# Designing a small binder for TusD

How can a small protein grip a surface that mixes backbone hydrogen-bonding groups, oily side chains and charges? Covering nonpolar groups is generally favorable, but polar groups that lose their water need new partners. This site on TusD, a DsrE-family component of the bacterial TusBCD sulfur relay complex, presents all three, along a β-strand and the helices beside it.

Target sequence: MKILVHLTHGPSAPTQADRAFLIAKTAIEEGHQVSMFLAGAAVELMRDENLNQTLGIGETAITLRDSVNSIIEGGGKIVLSKVSCGARGIEEAELEGKKVELGMPNALVKMTVENDRVITYG

Starting binder, 65 residues: SARDLTEEELLAAARREGIPVTPDTPVRIEATPRPGGRLITYTFGDSPAELEIAKLALRLMREMQ

A model of the two together, with the target as the first chain:
């Protein structure tokens, strides 16, 4: 299936953020086509200070950067709300090399139409 | 067929897998209108059991294709 993972939890809700990336990675492993849309505080997760942290607990304690890289390498797409980034002072230069995309104001609506299922964390 | 999984069906499948499910387990499957049909949205809590339910839902979605 084509699956959209919608995340609005940021660094202050690390368990929910971790679950969103874990489920996206799991969905890729199950053979689904996966996109993520990050909005609100979730866009802050793409800052280096957060990417360098381990959000989850347990046997596979990896950094958020490693989860993001696994998703991208598995053919997943990660889109950040441009409005949310602007509100938080996250500029395009800060996102360089992270292989994420900025979504215009209509991107979420377009992605919900293009996907078969939505899984929401937030 | 494109039959959607109900909350009751998902939780029943979770019980069969040995996942510790209670009557209050916060799993929701909602259908909302969109251009060209319905948007099906899955919401899970953050407990270990609901992580396993979410993984089960992903397997069931694959099997329904």
């Amino acid at each position: 299936m084509k699956i959209l993972v919608h995340l609005t939890h940021g660094p202050s809700a690390p368990t929910q953020a971790d679950r969103a990336f874990l489920i996206a990675k799991t969905a890729i492993e199950e053979g689904h086509q996966v996109s993520m849309f990050l909005a609100g505080a979730a866009v802050e997760l793409m800052r280096d200070e957060n990417l360098n942290q381990t959000l989850g607990i347990g046997e596979t304690a990896i950094t958020l950067r490693d989860s993001v890289n696994s998703i991208i390498e598995g053919g997943g797409k990660i889109v950040l709300s441009k409005v949310s980034c602007g509100a938080r002072g996250i500029e395009e230069a800060e996102l360089e090399g992270k292989k994420v995309e900025l979504g215009m104001p209509n991107a979420l609506v377009k992605m919900t139409v293009e996907n078969d299922r939505v899984i929401t964390y937030g | 067929s494109a039959r959607d999984l109900t909350e009751e069906e998902l939780l029943a499948a979770a019980r069969r897998e040995g996942i510790p499910v209670t009557p209050d387990t916060p799993v929701r499957i909602e259908a909302t209108p969109r251009p060209g049909g319905r948007l099906i949205t899955y919401t899970f809590g953050d407990s270990p059991a609901e992580l396993e339910i979410a993984k089960l839902a992903l397997r069931l979605m694959r099997e329904m294709q």

The binder's second strand pairs with the target's backbone at Val118 and Thr120, while its second helix lies against the target helix bearing Arg19, Ile23 and Glu30. Each step tries one swap on the current lead, the best design so far. All structures and binding outcomes here are computed, with no measurements behind them.

## The paired strand and its surroundings

Step 1. If the budget covers only variants that improve binding, does Glu7→Leu qualify?

Prediction: It doesn't; binding is flat. Position 7 lies in the binder's first helix, where neither the charged glutamate nor the oily leucine keeps in touch with the target. The starting design remains the current lead.

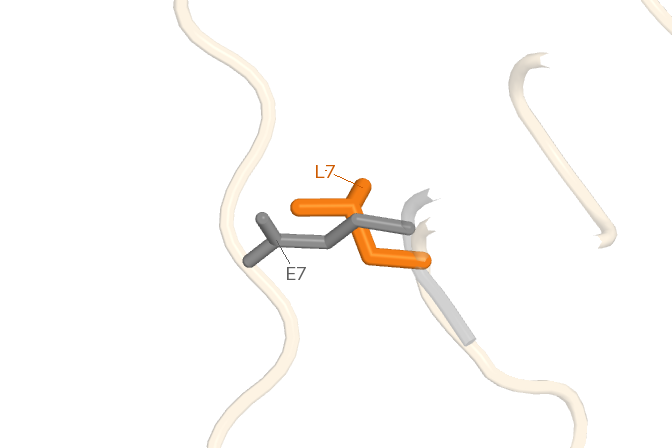
Glu7→Leu, with the old side chain gray and the new one orange; target residues, blue in close-ups, are too distant to appear here. Here and below, any dashes link polar atoms that lie close in one sampled model; the text follows the consensus of the predictions, so the two can differ.

Step 2. Does Tyr42→Ile leave binding increased, decreased or unchanged?

Prediction: Greatly decreased. On the binder's second strand, Tyr42 rests against target Arg117 and Ile119 while its backbone pairs with Val118 and Thr120. With isoleucine, the binder cannot be placed reliably on the target. Isoleucine generally suits strands, so the likelier trouble is losing the ring's reach and broad face.

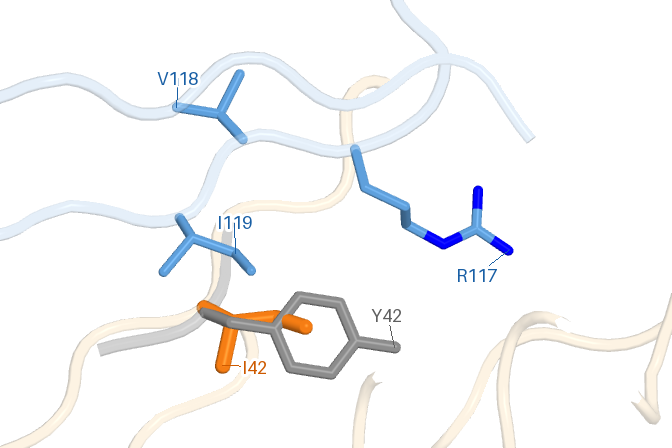
Tyr42→Ile beside target Arg117, Val118 and Ile119.

Step 3. Would the Phe44→Trp variant bind less well than the current lead?

Prediction: Yes, less well. Further along the same strand, Phe44 touches target Ile119. Tryptophan keeps that contact and adds both packing and a hydrogen bond with target Tyr121. These gains don't explain the decline, though the larger ring may be awkward to accommodate.

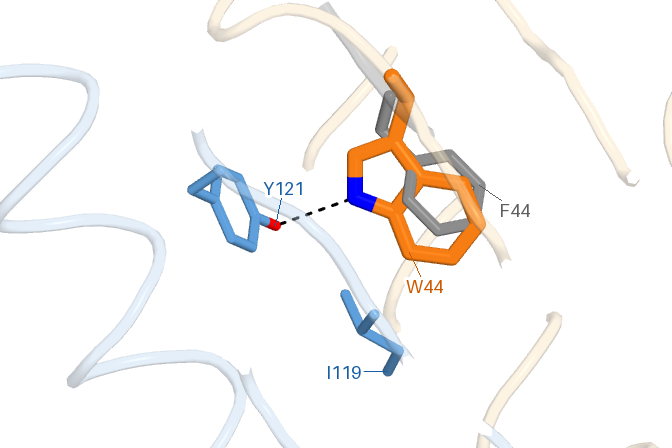
Phe44→Trp with target Ile119 and Tyr121.

Step 4. What is the expected binding outcome of Arg34→Lys?

Prediction: Probably unchanged binding. From a binder loop, Arg34 hydrogen-bonds to the backbone of target Thr112, Val113 and Asn115. Lysine keeps the bonds to Val113 and Asn115, and binder Pro35 settles against Val113. Either positively charged donor appears adequate, and arginine stays.

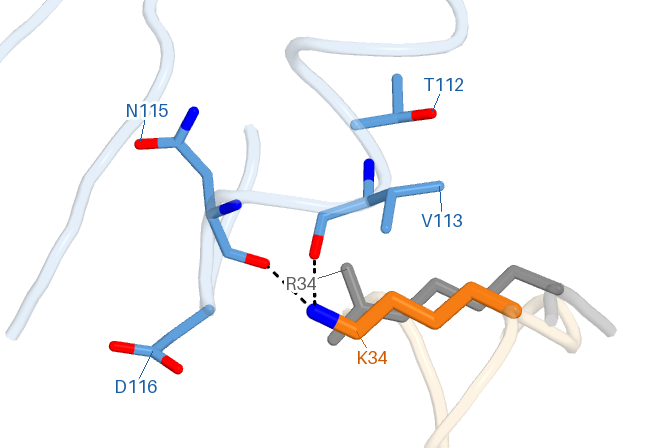
Arg34→Lys near target Thr112, Val113, Asn115 and Asp116.

## Where helix meets helix

Step 5. Is Leu51→Tyr an upgrade?

Prediction: No, more of a sidegrade. Leu51, in the binder's second helix, nestles against target Arg19, Leu22 and Ile23, and tyrosine covers the same residues. Binder Lys55 also gains contact with target Thr26 and a salt bridge to target Glu59, without a net benefit.

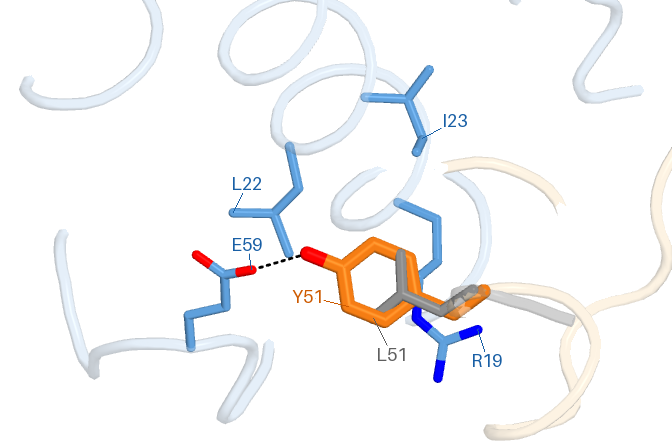
Leu51→Tyr among target Arg19, Leu22, Ile23 and Glu59.

Step 6. With room only for improved binders, does Leu51→Gln make the cut?

Prediction: It doesn't; binding stays level. Glutamine retains contact with target Arg19 but lets go of Leu22 and Ile23, and the backbone of binder Ser47 loses its hydrogen bond to Arg19. Leucine's oily contacts here therefore seem dispensable.

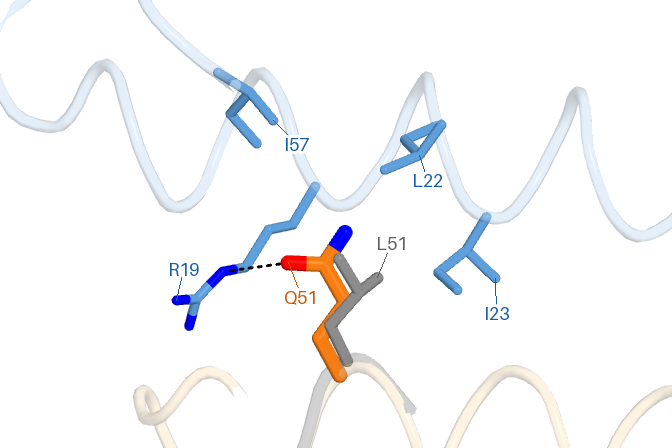
Leu51→Gln with target Arg19, Leu22, Ile23 and Ile57.

Step 7. Is binding increased, decreased or unchanged by Arg62→Val?

Prediction: Decreased. Near the end of the binder's second helix, Arg62 lies against target Glu30 and forms a salt bridge with it. Short, uncharged valine touches target His32 instead. Elsewhere, binder Phe44 reaches target Tyr121 and binder Ser47 loses its bond to target Arg19. Parting from Glu30 is the most plausible cost.

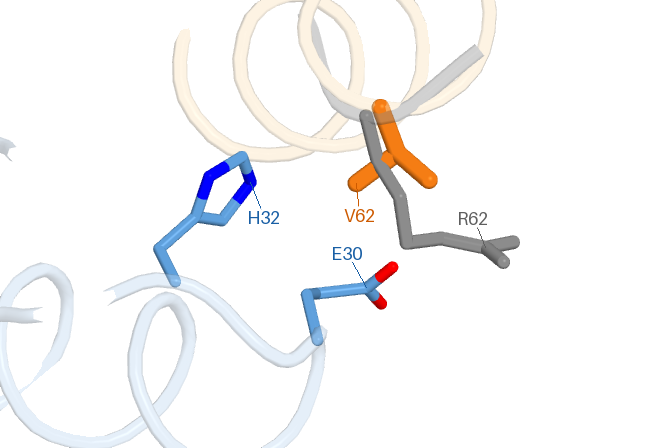
Arg62→Val beside target Glu30 and His32.

Step 8. Would Leu51→Glu weaken binding relative to the current lead?

Prediction: Yes, it would. Glutamate forms a salt bridge with target Arg19 and still touches Leu22, but both it and binder Leu58 lose contact with target Ile23. Since the similarly sized glutamine is tolerated, the cost may come from placing a charge beside oily residues, or from disturbing Leu58.

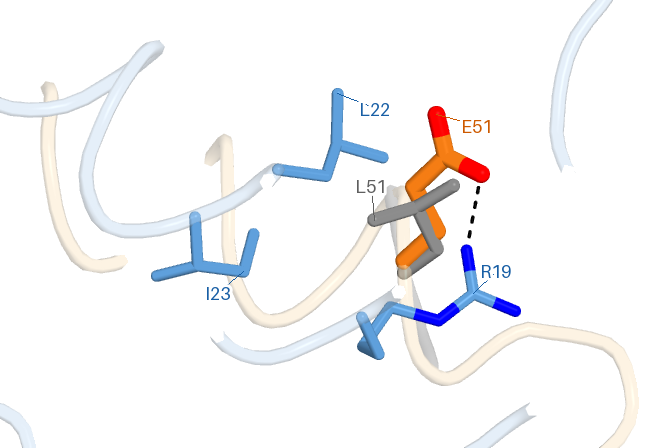
Leu51→Glu facing target Arg19, Leu22 and Ile23.

## Around the target's Arg117

Step 9. What should we expect of Asp4→Gly?

Prediction: Probably no change in binding. Asp4, in the binder's opening loop, forms a salt bridge with target Arg117, which glycine merely grazes. The charge pair seems to contribute little, as is common when water competes for both partners.

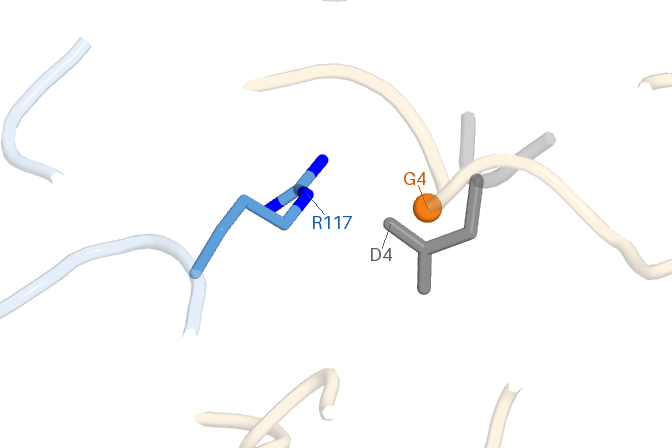
Asp4→Gly next to target Arg117.

Step 10. Does Met61→Tyr count as an upgrade?

Prediction: No, a severe downgrade. Met61, in the binder's second helix, fits against target Met1 and Arg117. The tyrosine variant yields no trustworthy bound arrangement, so its contacts cannot be read. A rigid ring may fit poorly where flexible methionine can bend. The starting design is still the current lead.

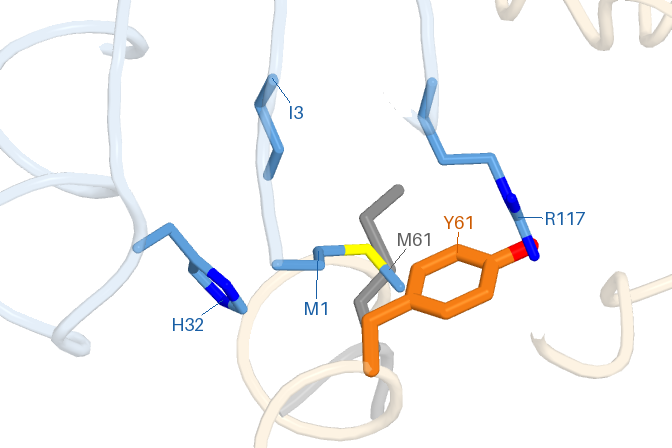
Met61→Tyr among target Met1, Ile3, His32 and Arg117.

## Behind the contact surface

Step 11. On a budget reserved for better binders, does Pro26→Arg qualify?

Prediction: It qualifies; binding goes up. Neither residue at this binder loop position makes lasting contact with the target. Elsewhere, binder Phe44 gains target Tyr121 and binder Ser47 loses its bond to target Arg19. The same shifts accompany Arg62→Val, so they hardly explain the gain; altered loop flexibility or overall charge might. The swap is carried forward into the current lead.

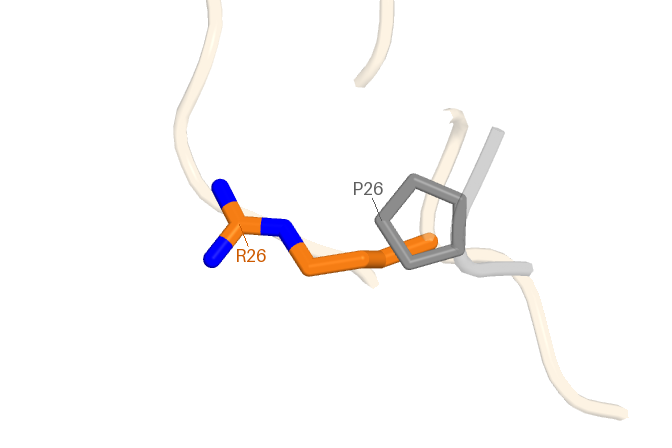
Pro26→Arg, with no target residue near enough to draw.

Step 12. How would you classify binding after Ala13→Ile: increased, decreased or unchanged?

Prediction: Unchanged. In the binder's first helix, neither alanine nor the bulkier isoleucine steadily engages the target. The salt bridge from binder Asp4 to target Arg117 disappears, again suggesting that it matters little. Alanine stays.

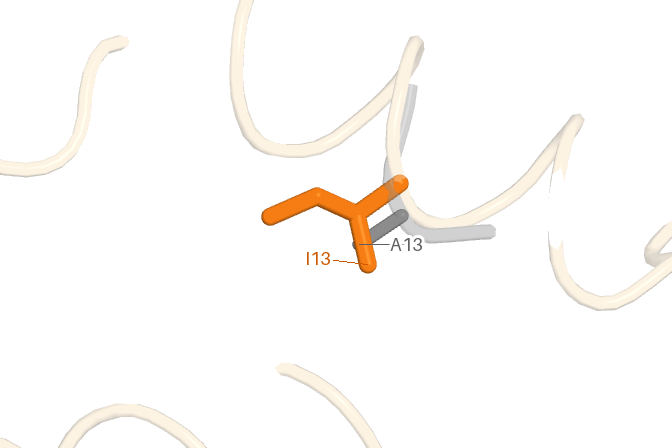
Ala13→Ile, with no target residue within drawing range.

Step 13. Would the Arg28→Ser variant bind less well than the current lead?

Prediction: No, about as well. Position 28, on the binder's first strand, has no persistent target partner before or after. Binder Phe44 slips away from target Tyr121, further reason to doubt that this contact explains step 11. The swap is not kept.

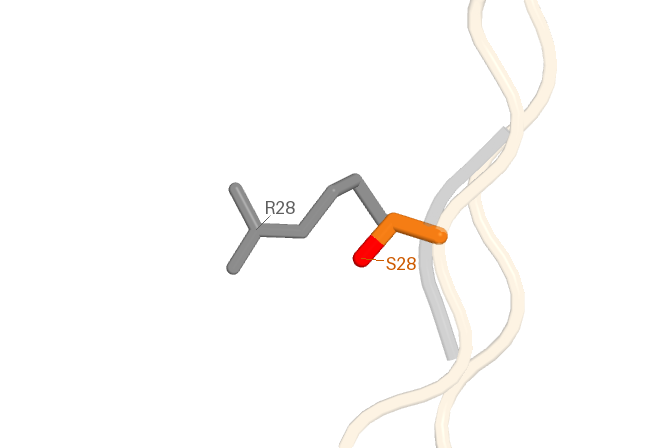
Arg28→Ser, with the target too far away to show.

Step 14. What binding outcome is expected for Leu5→Pro?

Prediction: Probably improved binding. This position in the binder's opening loop holds no steady target contact with either side chain. However, binder Asp4 now leans on target Arg117, binder Met61 reaches target Ile3, and binder Met64 meets target Met1, while binder Tyr42 leaves Arg117. Proline restricts the backbone and may help seat these parts indirectly. It joins Arg26 in the current lead.

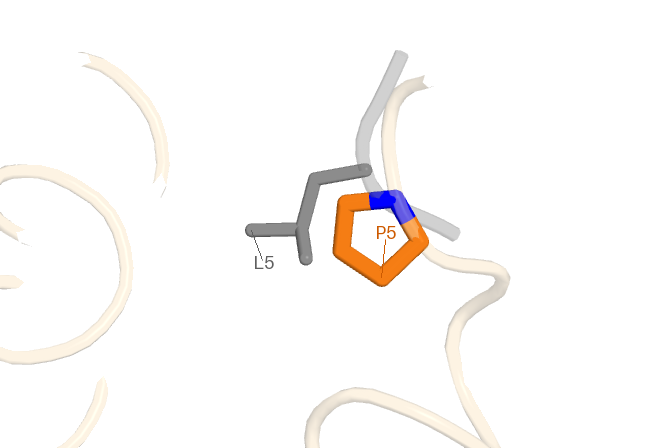
Leu5→Pro, with no target residue close enough to appear.

## Along the binder's second helix

Step 15. Is Met61→Thr an upgrade?

Prediction: No, a large downgrade. Methionine now spans target Met1, Ile3 and Arg117, whereas threonine reaches only Met1. Binder Leu58 loses its backbone hydrogen bond to target His32, and binder Met64 leaves target Met1. Gains elsewhere, including a bond from binder Arg62 to the backbone of target Glu30, do not compensate. Threonine is probably too short, and its branched shape suits helices poorly.

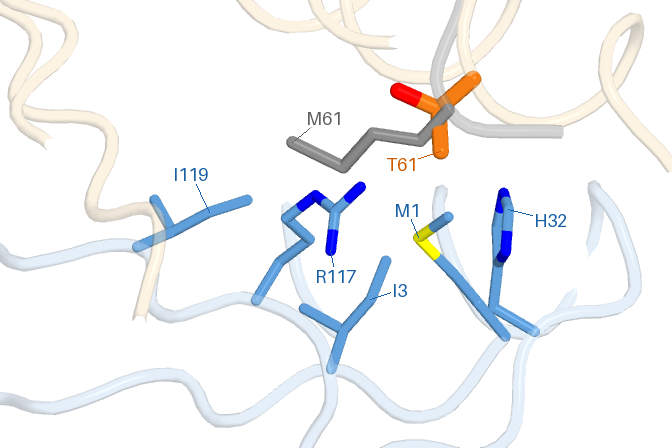
Met61→Thr with target Met1, Ile3, His32, Arg117 and Ile119.

Step 16. If only improvements earn a place, does Met61→Tyr earn one on the current lead?

Prediction: It doesn't; binding drops sharply. Unlike in step 10, the contacts can be read, and tyrosine touches target Met1, Ile3 and Arg117 just as methionine does. The contacts alone cannot explain the loss. Together with threonine, this result suggests that the site needs both reach and a slim, flexible shape.

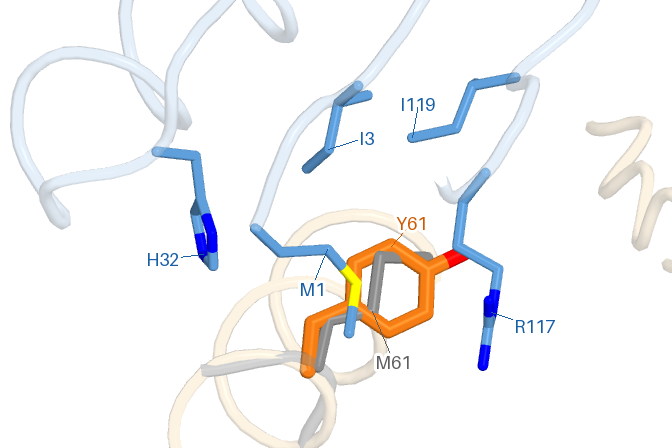
Met61→Tyr with target Met1, Ile3, His32, Arg117 and Ile119.

Step 17. Does Arg62→Lys increase binding, decrease it or leave it unchanged?

Prediction: Unchanged. Lysine trades arginine's packing and salt bridge with target Glu30 for a hydrogen bond to that residue's backbone, and binder Tyr42 loses touch with target Ile119. Compared with valine, this suggests that a long, positive side chain reaching Glu30 suffices, even without the salt bridge. Arginine is retained.

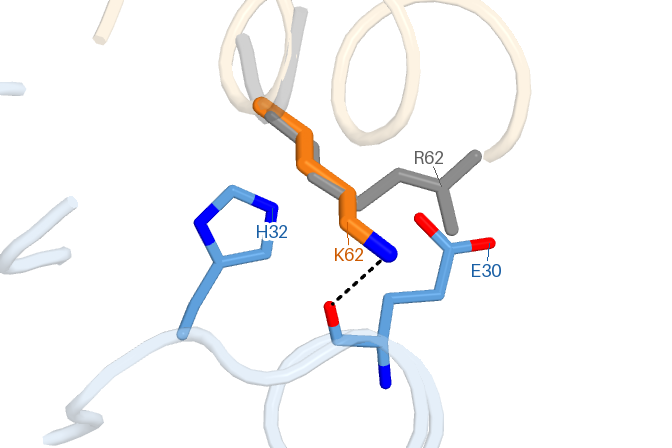
Arg62→Lys beside target Glu30 and His32.

Step 18. Would the Ala54→Ile variant hold the target less well than the current lead?

Prediction: Yes, far less well. Binder Ala54 sits against target Ile23. Isoleucine keeps that contact and reaches target Tyr121, but binder Leu51 and Leu58 lose Ile23, and binder Phe44 loses Tyr121. New contacts from binder Thr43 and Ser47, to target Thr120 and Arg19 respectively, do not make up for this. The extra bulk probably wedges its neighbors off the target.

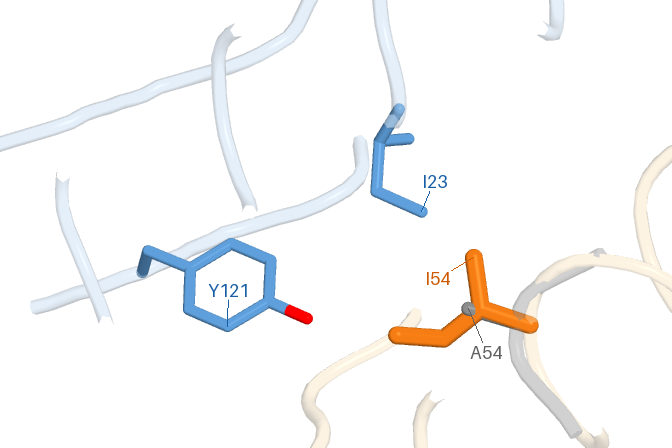
Ala54→Ile near target Ile23 and Tyr121.

Step 19. What is the expected outcome of Leu51→Glu, now that the current lead carries Pro5 and Arg26?

Prediction: Probably diminished binding. As in step 8, glutamate pairs with target Arg19 and touches Leu22, while it and binder Leu58 both lose target Ile23. Binder Ser47 regains its backbone bond to Arg19. The repeat supports the inference that this salt bridge cannot repay the disruption to the oily patch.

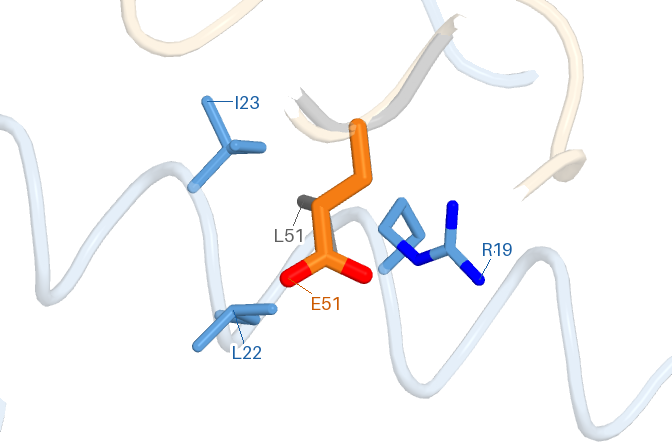
Leu51→Glu alongside target Arg19, Leu22 and Ile23.

## The interface as a whole

The best design overall is Leu5→Pro + Pro26→Arg, predicted to bind far better than the start, with a confidently modelled interface.

Its sequence: SARDPTEEELLAAARREGIPVTPDTRVRIEATPRPGGRLITYTFGDSPAELEIAKLALRLMREMQ

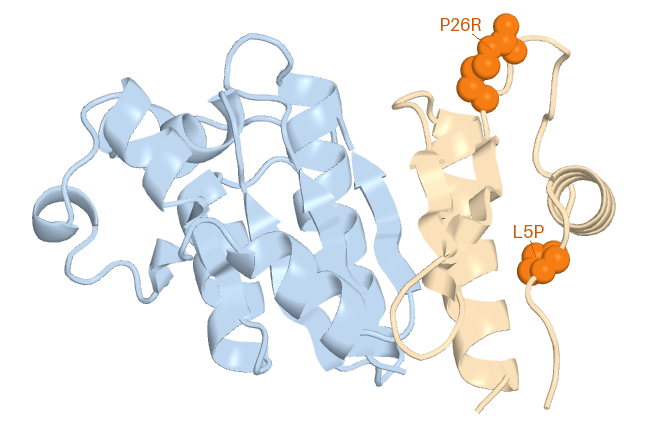
The whole final complex, with the target pale blue, the binder pale orange, and the side chains from Leu5→Pro + Pro26→Arg as orange spheres.

The predictions favor a binder that pairs a strand with target Val118 and Thr120 and lays a helix across target Ile23. On the binder's strand, they prefer tyrosine to isoleucine at 42 and phenylalanine to tryptophan at 44, both beside target Ile119. On its helix, they favor small alanine at 54, flexible methionine at 61 against target Met1, Ile3 and Arg117, and arginine or lysine at 62 facing target Glu30. Binder Leu58 is never swapped, but predicted binding falls whenever it loses Ile23.

Other binder positions are more forgiving: 51 accepts leucine, tyrosine or glutamine, 34 accepts arginine or lysine, and 4 can do without its salt bridge. Loops outside the contact surface deserve attention, since both predicted gains arise there. At the interface itself, the predictions favor preserving the close fit and avoiding a negative charge at 51, added bulk at 54, a ring or short branched residue at 61, and a short oily residue at 62.